# Reshaping a minibinder against a bacterial DUF433 protein

Our binder covered a mostly helical surface of a bacterial DUF433 domain-containing protein, where hydrophobic side chains lay among arginines, with a patch of strand and loop at one edge.

The target sequence: MPFIFPIAAQSVPLAKNADGVILVGGTRVTLETLIHAFQQGATAEEIAAQYSSLDLADVYAVISYYLRNRDEIDRYLEQQQQLAKGVRAENEQRFPSAGLRDRLLARQKDRSR

The starting binder, 65 residues long: SEEEVEEAVEEELAFRRREAREFIRETTRKEGLSPEQERDLRELFRESRPEWVARVRERARRAAQ

In silico complex, binder last:
Amino acid sequence: MPFIFPIAAQSVPLAKNADGVILVGGTRVTLETLIHAFQQGATAEEIAAQYSSLDLADVYAVISYYLRNRDEIDRYLEQQQQLAKGVRAENEQRFPSAGLRDRLLARQKDRSR
Amino acid sequence: SEEEVEEAVEEELAFRRREAREFIRETTRKEGLSPEQERDLRELFRESRPEWVARVRERARRAAQ
Repeated sequence: MPFIFPIAAQSVPLAKNADGVILVGGTRVTLETLIHAFQQGATAEEIAAQYSSLDLADVYAVISYYLRNRDEIDRYLEQQQQLAKGVRAENEQRFPSAGLRDRLLARQKDRSR
Repeated sequence: SEEEVEEAVEEELAFRRREAREFIRETTRKEGLSPEQERDLRELFRESRPEWVARVRERARRAAQ
């Protein structure tokens, strides 16, 4: 008897977390991380090896989705990068890394008095 | 388009929370902060939150107009 399997749509393994970050396959790996690795020339197998929490099928599904939606996803990733750069600069300005440990130590001593 | 403004605000606030957590984690590692020092840094971010939330909301309203 011939075997026929159902052909059904599958959802892309992407979901936003509570912070609005798009994560892959229920893991902590972000869409940005996966796509950047792919753009640097990594294969899906290399990506799954580097990020051991990822299922290879999910990596292929995301790459396929990216290739079909490249303009939209590239725009999203660029916006995310610009926002992150801006916020990082603000955080460094507010809490400069240089001398931070000493400033926190002094704050601790003031509070204990 | 108040819905668009609120969605943009929530996305930027989520971004800022994530970047603050990353900044604290990296700074703790780089500067060798104690657990108490890390908690103090986290509290400083909390104390500044109302001010920059207001700035985020104002920017989103301007972008929507």

Every structure and binding outcome here was a prediction, with no measured affinity behind it.

Two binder helices lay across this surface. Each variant was compared with the reference, meaning the best design so far.

## 1. D40N/E51M

We began on binder helix 2, where D40 touched target Q108 and paired with R111, and E51 paired with target R94. The variant was predicted to weaken binding. It could not be placed reliably, but removing two acids from a basic surface was a plausible cause.

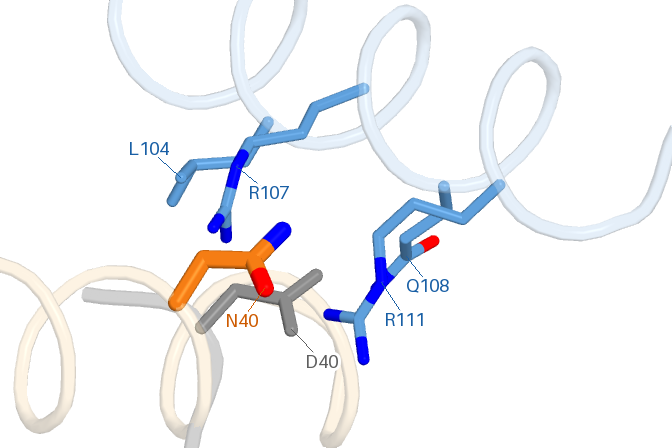
D40N overlaid on the reference pose near target L104, R107, Q108 and R111, with the old side chain gray, the new one orange and target residues blue. These views use one predicted model apiece and draw its polar contacts as dashes; the discussion ignores those that don't recur across predictions.

## 2. A20N/K30E

On helix 1, A20 grazed target N91, and K30 had no lasting partner. The pair was predicted to be neutral and was not kept. N20 hydrogen-bonded to target N91, as did binder S48 to target R94, perhaps only repaying the cost of displacing water.

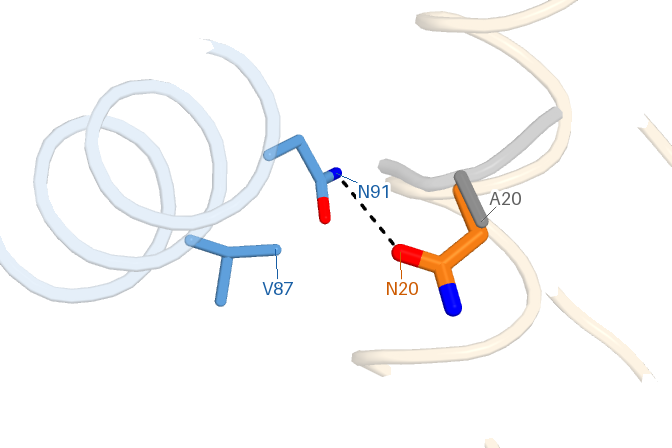
A20N beside target V87 and N91.

## 3. A14L

A14, on helix 1, just reached target loop residue D19. The calculation favored leucine, and this variant became the reference. L14 only brushed target A18 and D19, while distant binder residues E36 and E43 gained polar contacts with target Q108 and R111. The local contacts hardly explained the gain.

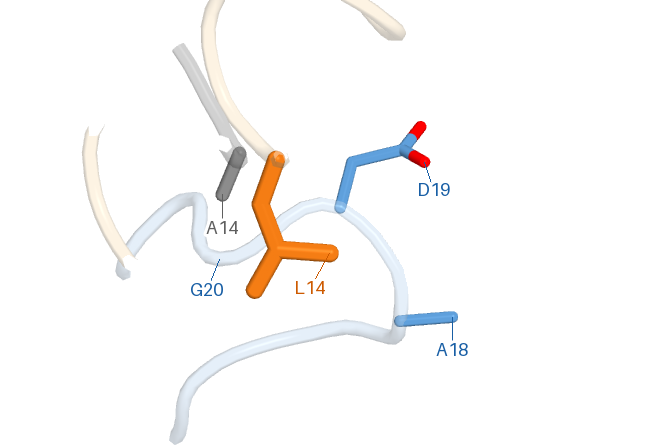
A14L beside target A18, D19 and G20.

## 4. E19D/S48I

E19 of helix 1 lay against target V87 and formed a salt bridge with R88; S48 of helix 2 rested on target R94. The replacements were predicted to be strongly deleterious, and no dependable complex emerged. Aspartate may have fallen short of R88, or isoleucine may have crowded R94.

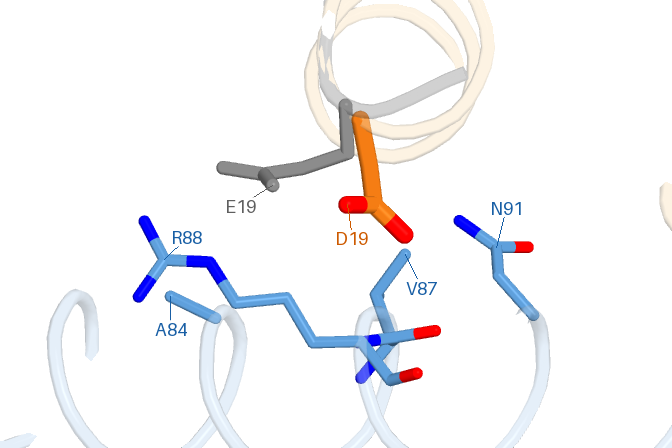
E19D overlaid on the reference pose near target A84, V87, R88 and N91.

## 5. E12F/R16N

Along helix 1, E12 contacted target L83, while R16 covered target V87 and paired with E90. This variant was far inferior by the score, its placement uncertain. Possibly phenylalanine was too bulky, or the short, polar asparagine covered V87 poorly.

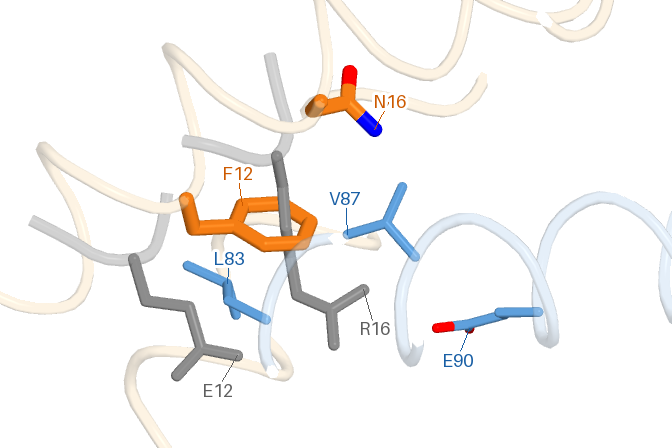
E12F/R16N with target L83, V87 and E90.

## 6. L14H/E51W

L14 lightly touched target A18 and D19, and E51 formed a salt bridge with target R94. Predicted binding diminished sharply, leaving no trustworthy contacts to inspect. A second setback on removing E51 suggested that its charge mattered, though neither variant changed it alone.

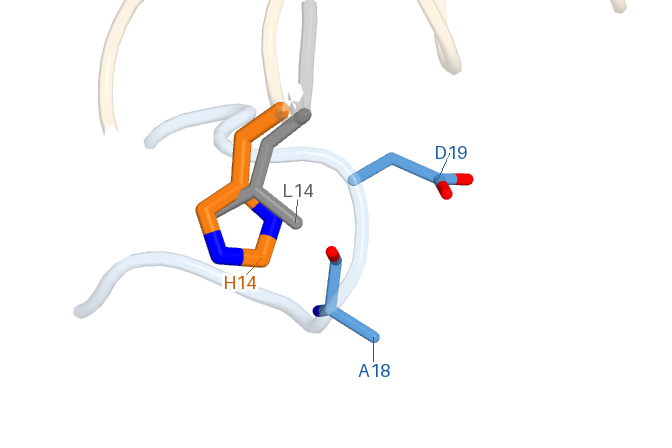
L14H with target A18 and D19.

## 7. L44I/F45L

These helix 2 neighbors both pressed on target F95, with L44 also meeting target R107 and F45 meeting target N91. The calculation heavily disfavored the pair and settled on no clear arrangement. Both side chains remained hydrophobic, so shape was a likelier issue, or isoleucine's lower preference for helices.

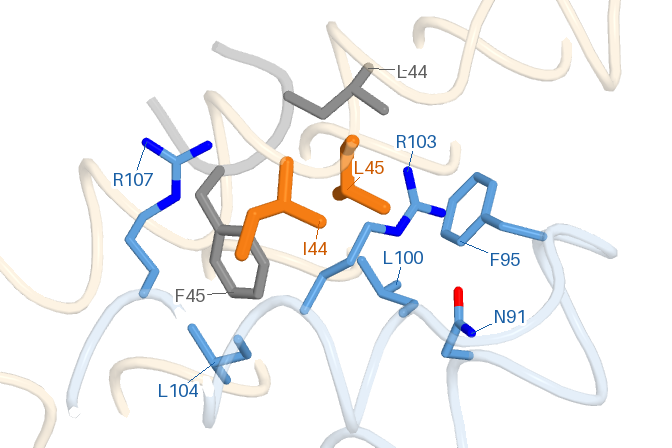
L44I/F45L among target N91, F95, L100, R103, L104 and R107.

## 8. E31L/W52R

E31 of helix 1 hydrogen-bonded through its backbone to target R101, and W52 of helix 2 skimmed target R94. The variant was predicted to strengthen binding and became the reference. L31 kept the backbone bond and settled against target S97 and L100, while R52 remained marginal. The added nonpolar contact seemed a reasonable explanation, although neither replacement was tested alone.

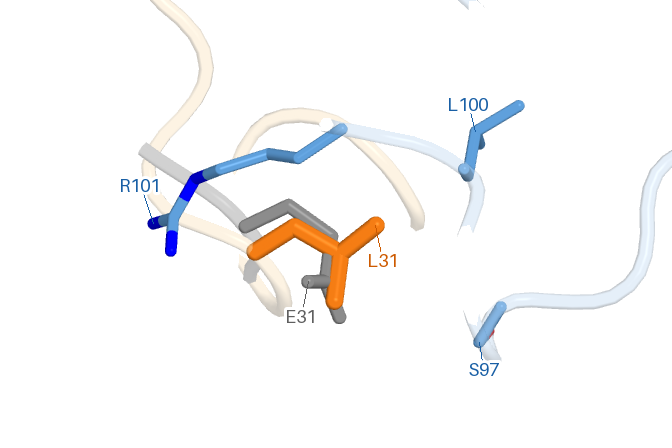
E31L beside target S97, L100 and R101.

## 9. E47K

E47, on helix 2, formed a salt bridge with target R107. Reversing its charge was predicted to weaken binding greatly. The geometry was unresolved, but lysine presumably turned an attraction into a repulsion.

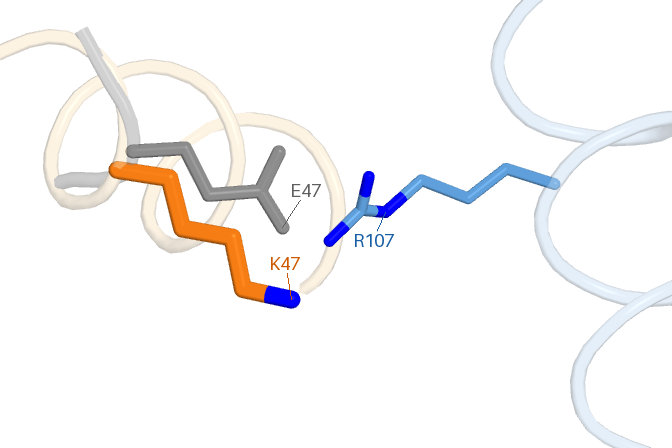
E47K overlaid on the reference pose near target R107.

## 10. R17G/E47D

R17 of helix 1 paired with target D19, and E47 with target R107. The variant was inferior by the score. D47 preserved its salt bridge, but G17 made no lasting contact, and binder F15 lost touch with target Q80. The missing charge pair or glycine's loosening of the helix could have been responsible, though the shorter acid could not be cleared.

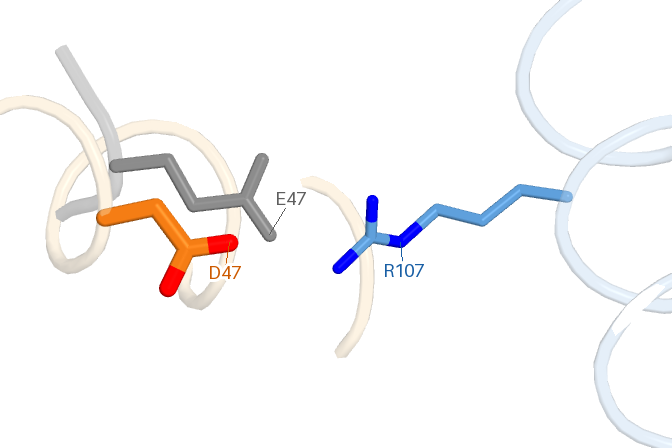
E47D with target R107.

## 11. E11S/E19K

On helix 1, E11 grazed target K16, while E19 touched target V87 and paired with R88. These replacements were strongly disfavored by the calculation. With no credible complex to examine, repulsion between the new lysine and R88 was a suspect, but the serine may also have contributed.

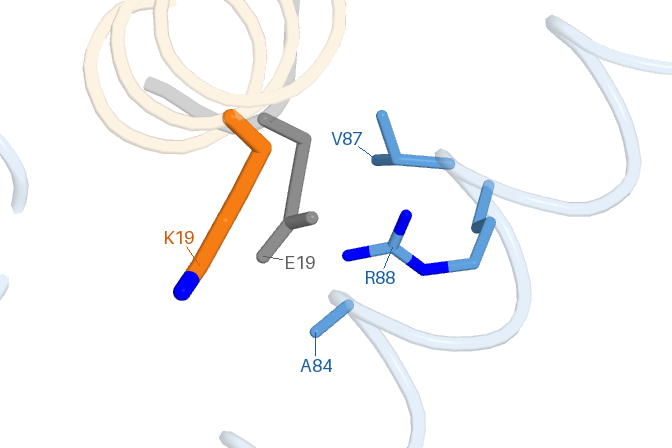
E19K with target A84, V87 and R88.

## 12. R16L/A20N

R16 lay over target V87 and paired with E90, and A20 scarcely reached target N91. Together the replacements were predicted to be beneficial, and both were carried forward. L16 still covered V87, N20 hydrogen-bonded to N91, and binder R52 now engaged E90 and N91, although binder F15, R18 and L41 each lost a contact. Leucine plausibly suited the nonpolar valine while R52 took over the salt bridge. Recall that N20 had made the same bond in a neutral variant, so that bond did not guarantee a gain.

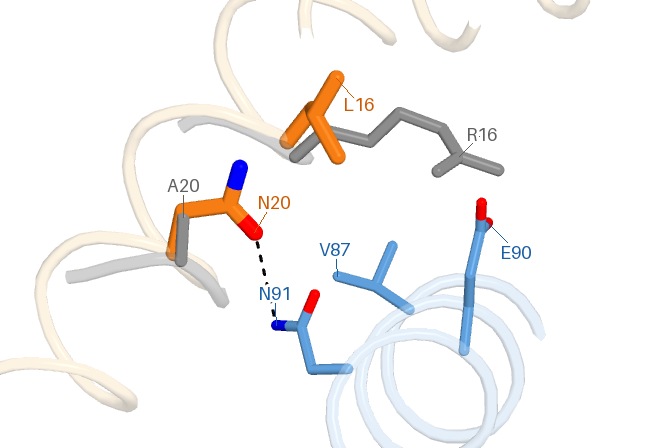
R16L/A20N with target V87, E90 and N91.

## 13. F23L

The ring of F23, on helix 1, sat against target N91, E92 and F95. Leucine was predicted to diminish binding severely, and the binder's position became uncertain. The site probably needed the broad aromatic face, which a smaller aliphatic group could not supply.

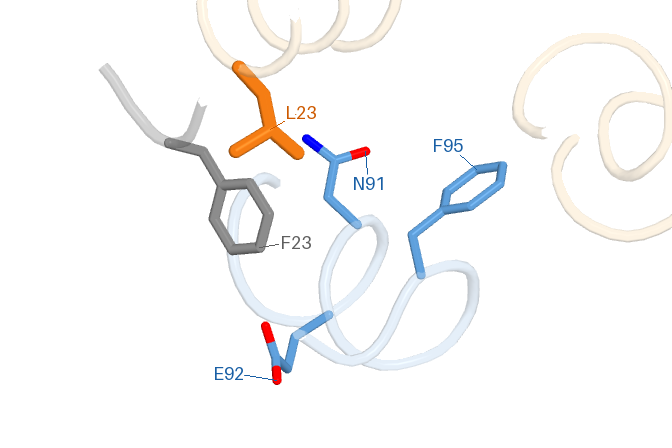
F23L with target N91, E92 and F95.

## 14. E19F/R55Q

In this reference, E19 rested on target A84 and V87, while R55 of helix 2 paired with target E90 near the like-charged R94. The calculation disfavored the variant. F19 touched the same residues as before, and Q55 only brushed E90 and R94. The cost may have come from losing the E90 bridge or from removing an acid near target R88.

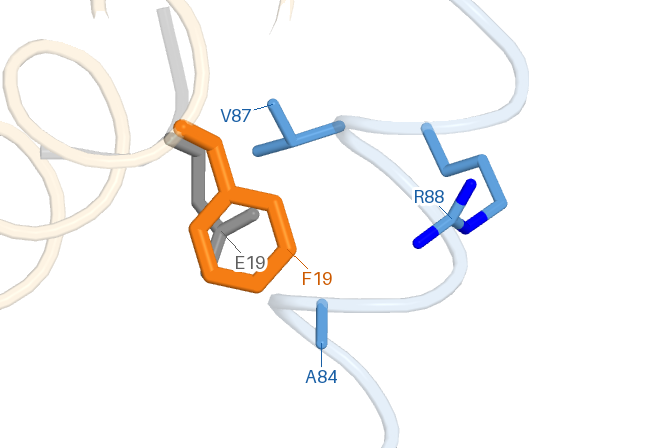
E19F with target A84, V87 and R88.

## 15. E47W

We returned to E47, still paired with target R107. Tryptophan was predicted to be highly deleterious and yielded no reliable placement. Aromatic rings can stack on arginine, but here that apparently was no substitute for a negative charge.

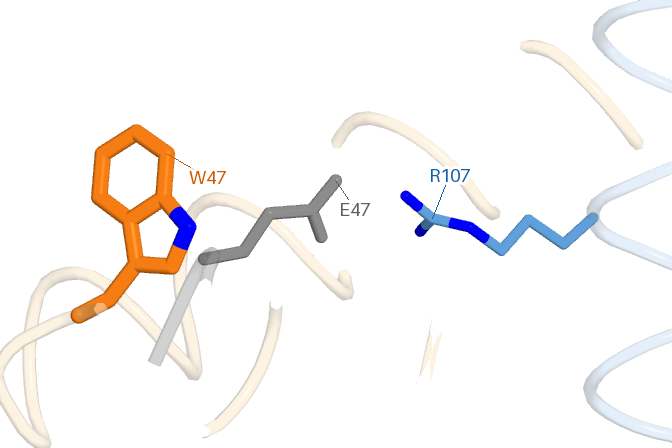
E47W overlaid on the reference pose near target R107.

## 16. F15V/F45V

F15 of helix 1 contacted target Q80, L83 and A84, and F45 of helix 2 contacted target N91 and F95. The variant was far superior by the score and became the reference. V15 retained L83 and A84, and V45 retained F95. Binder E11 and R18 gained hydrogen bonds to target Q80, and R18 also bonded to the backbone of target D19, while binder F23 lost target E92.

Smaller side chains may have let the helices seat better and opened Q80 to polar partners, though the credit could not be divided. The result also argued against blaming variant 7 simply on the lost ring at position 45.

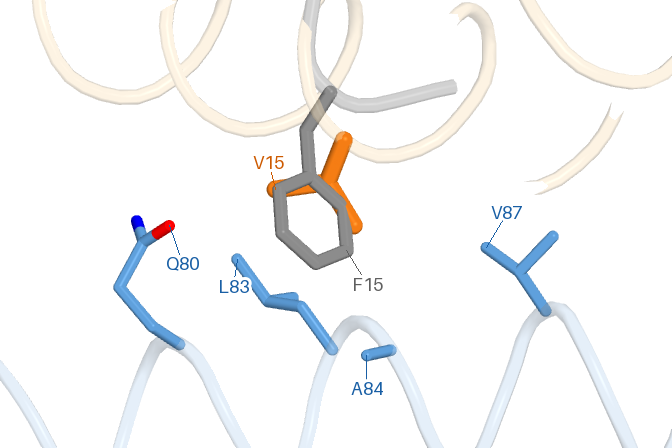
F15V with target Q80, L83, A84 and V87.

## 17. L44M/R55E

L44 nestled among target F95, R103 and R107, and R55 paired with target E90 beside R94. The change was predicted to be neutral, so the reference stood. M44 kept F95 and R107 but lost R103; binder L41 lost target L104, and binder R39 approached target R111. E55 paired with R94 while sitting near E90, seemingly trading one attraction and repulsion for another.

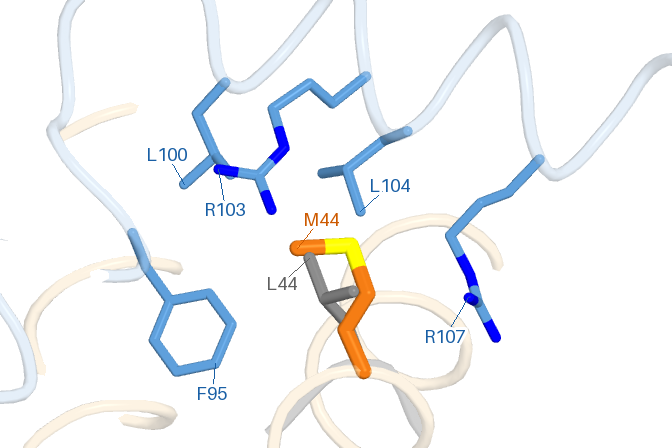
L44M among target F95, L100, R103, L104 and R107.

## What this target wants from a binder

The best design was variant 16, which carried A14L/F15V/R16L/A20N/E31L/F45V/W52R and was far superior to the start by the score.

Its sequence: SEEEVEEAVEEELLVLRRENREFIRETTRKLGLSPEQERDLRELVRESRPERVARVRERARRAAQ

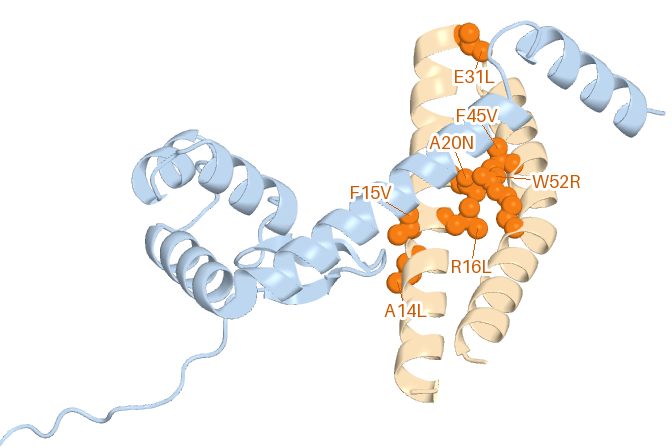
The final complex, with the target pale blue, the binder pale orange and side chains that differ from the start as orange spheres.

The predictions favored a hydrophobic center, with binder F23, L44 and V45 around target F95, and binder L31, L33 and L41 over target L100 and L104. The clearest evidence there was for an aromatic ring at position 23. Moderate aliphatic side chains at binder positions 15 and 16 suited target L83, A84 and V87, although each arrived with another replacement.

Around that center, the predictions favored acids facing the target's arginines, above all binder E47 opposite R107. Paired replacements gave weaker support to binder E19, D40 and E51 opposite target R88, R111 and R94, and to binder R17 opposite target D19. The calculations argued against removing or reversing those charges, trading F23 for leucine, or assuming that a bigger side chain or an extra hydrogen bond would help.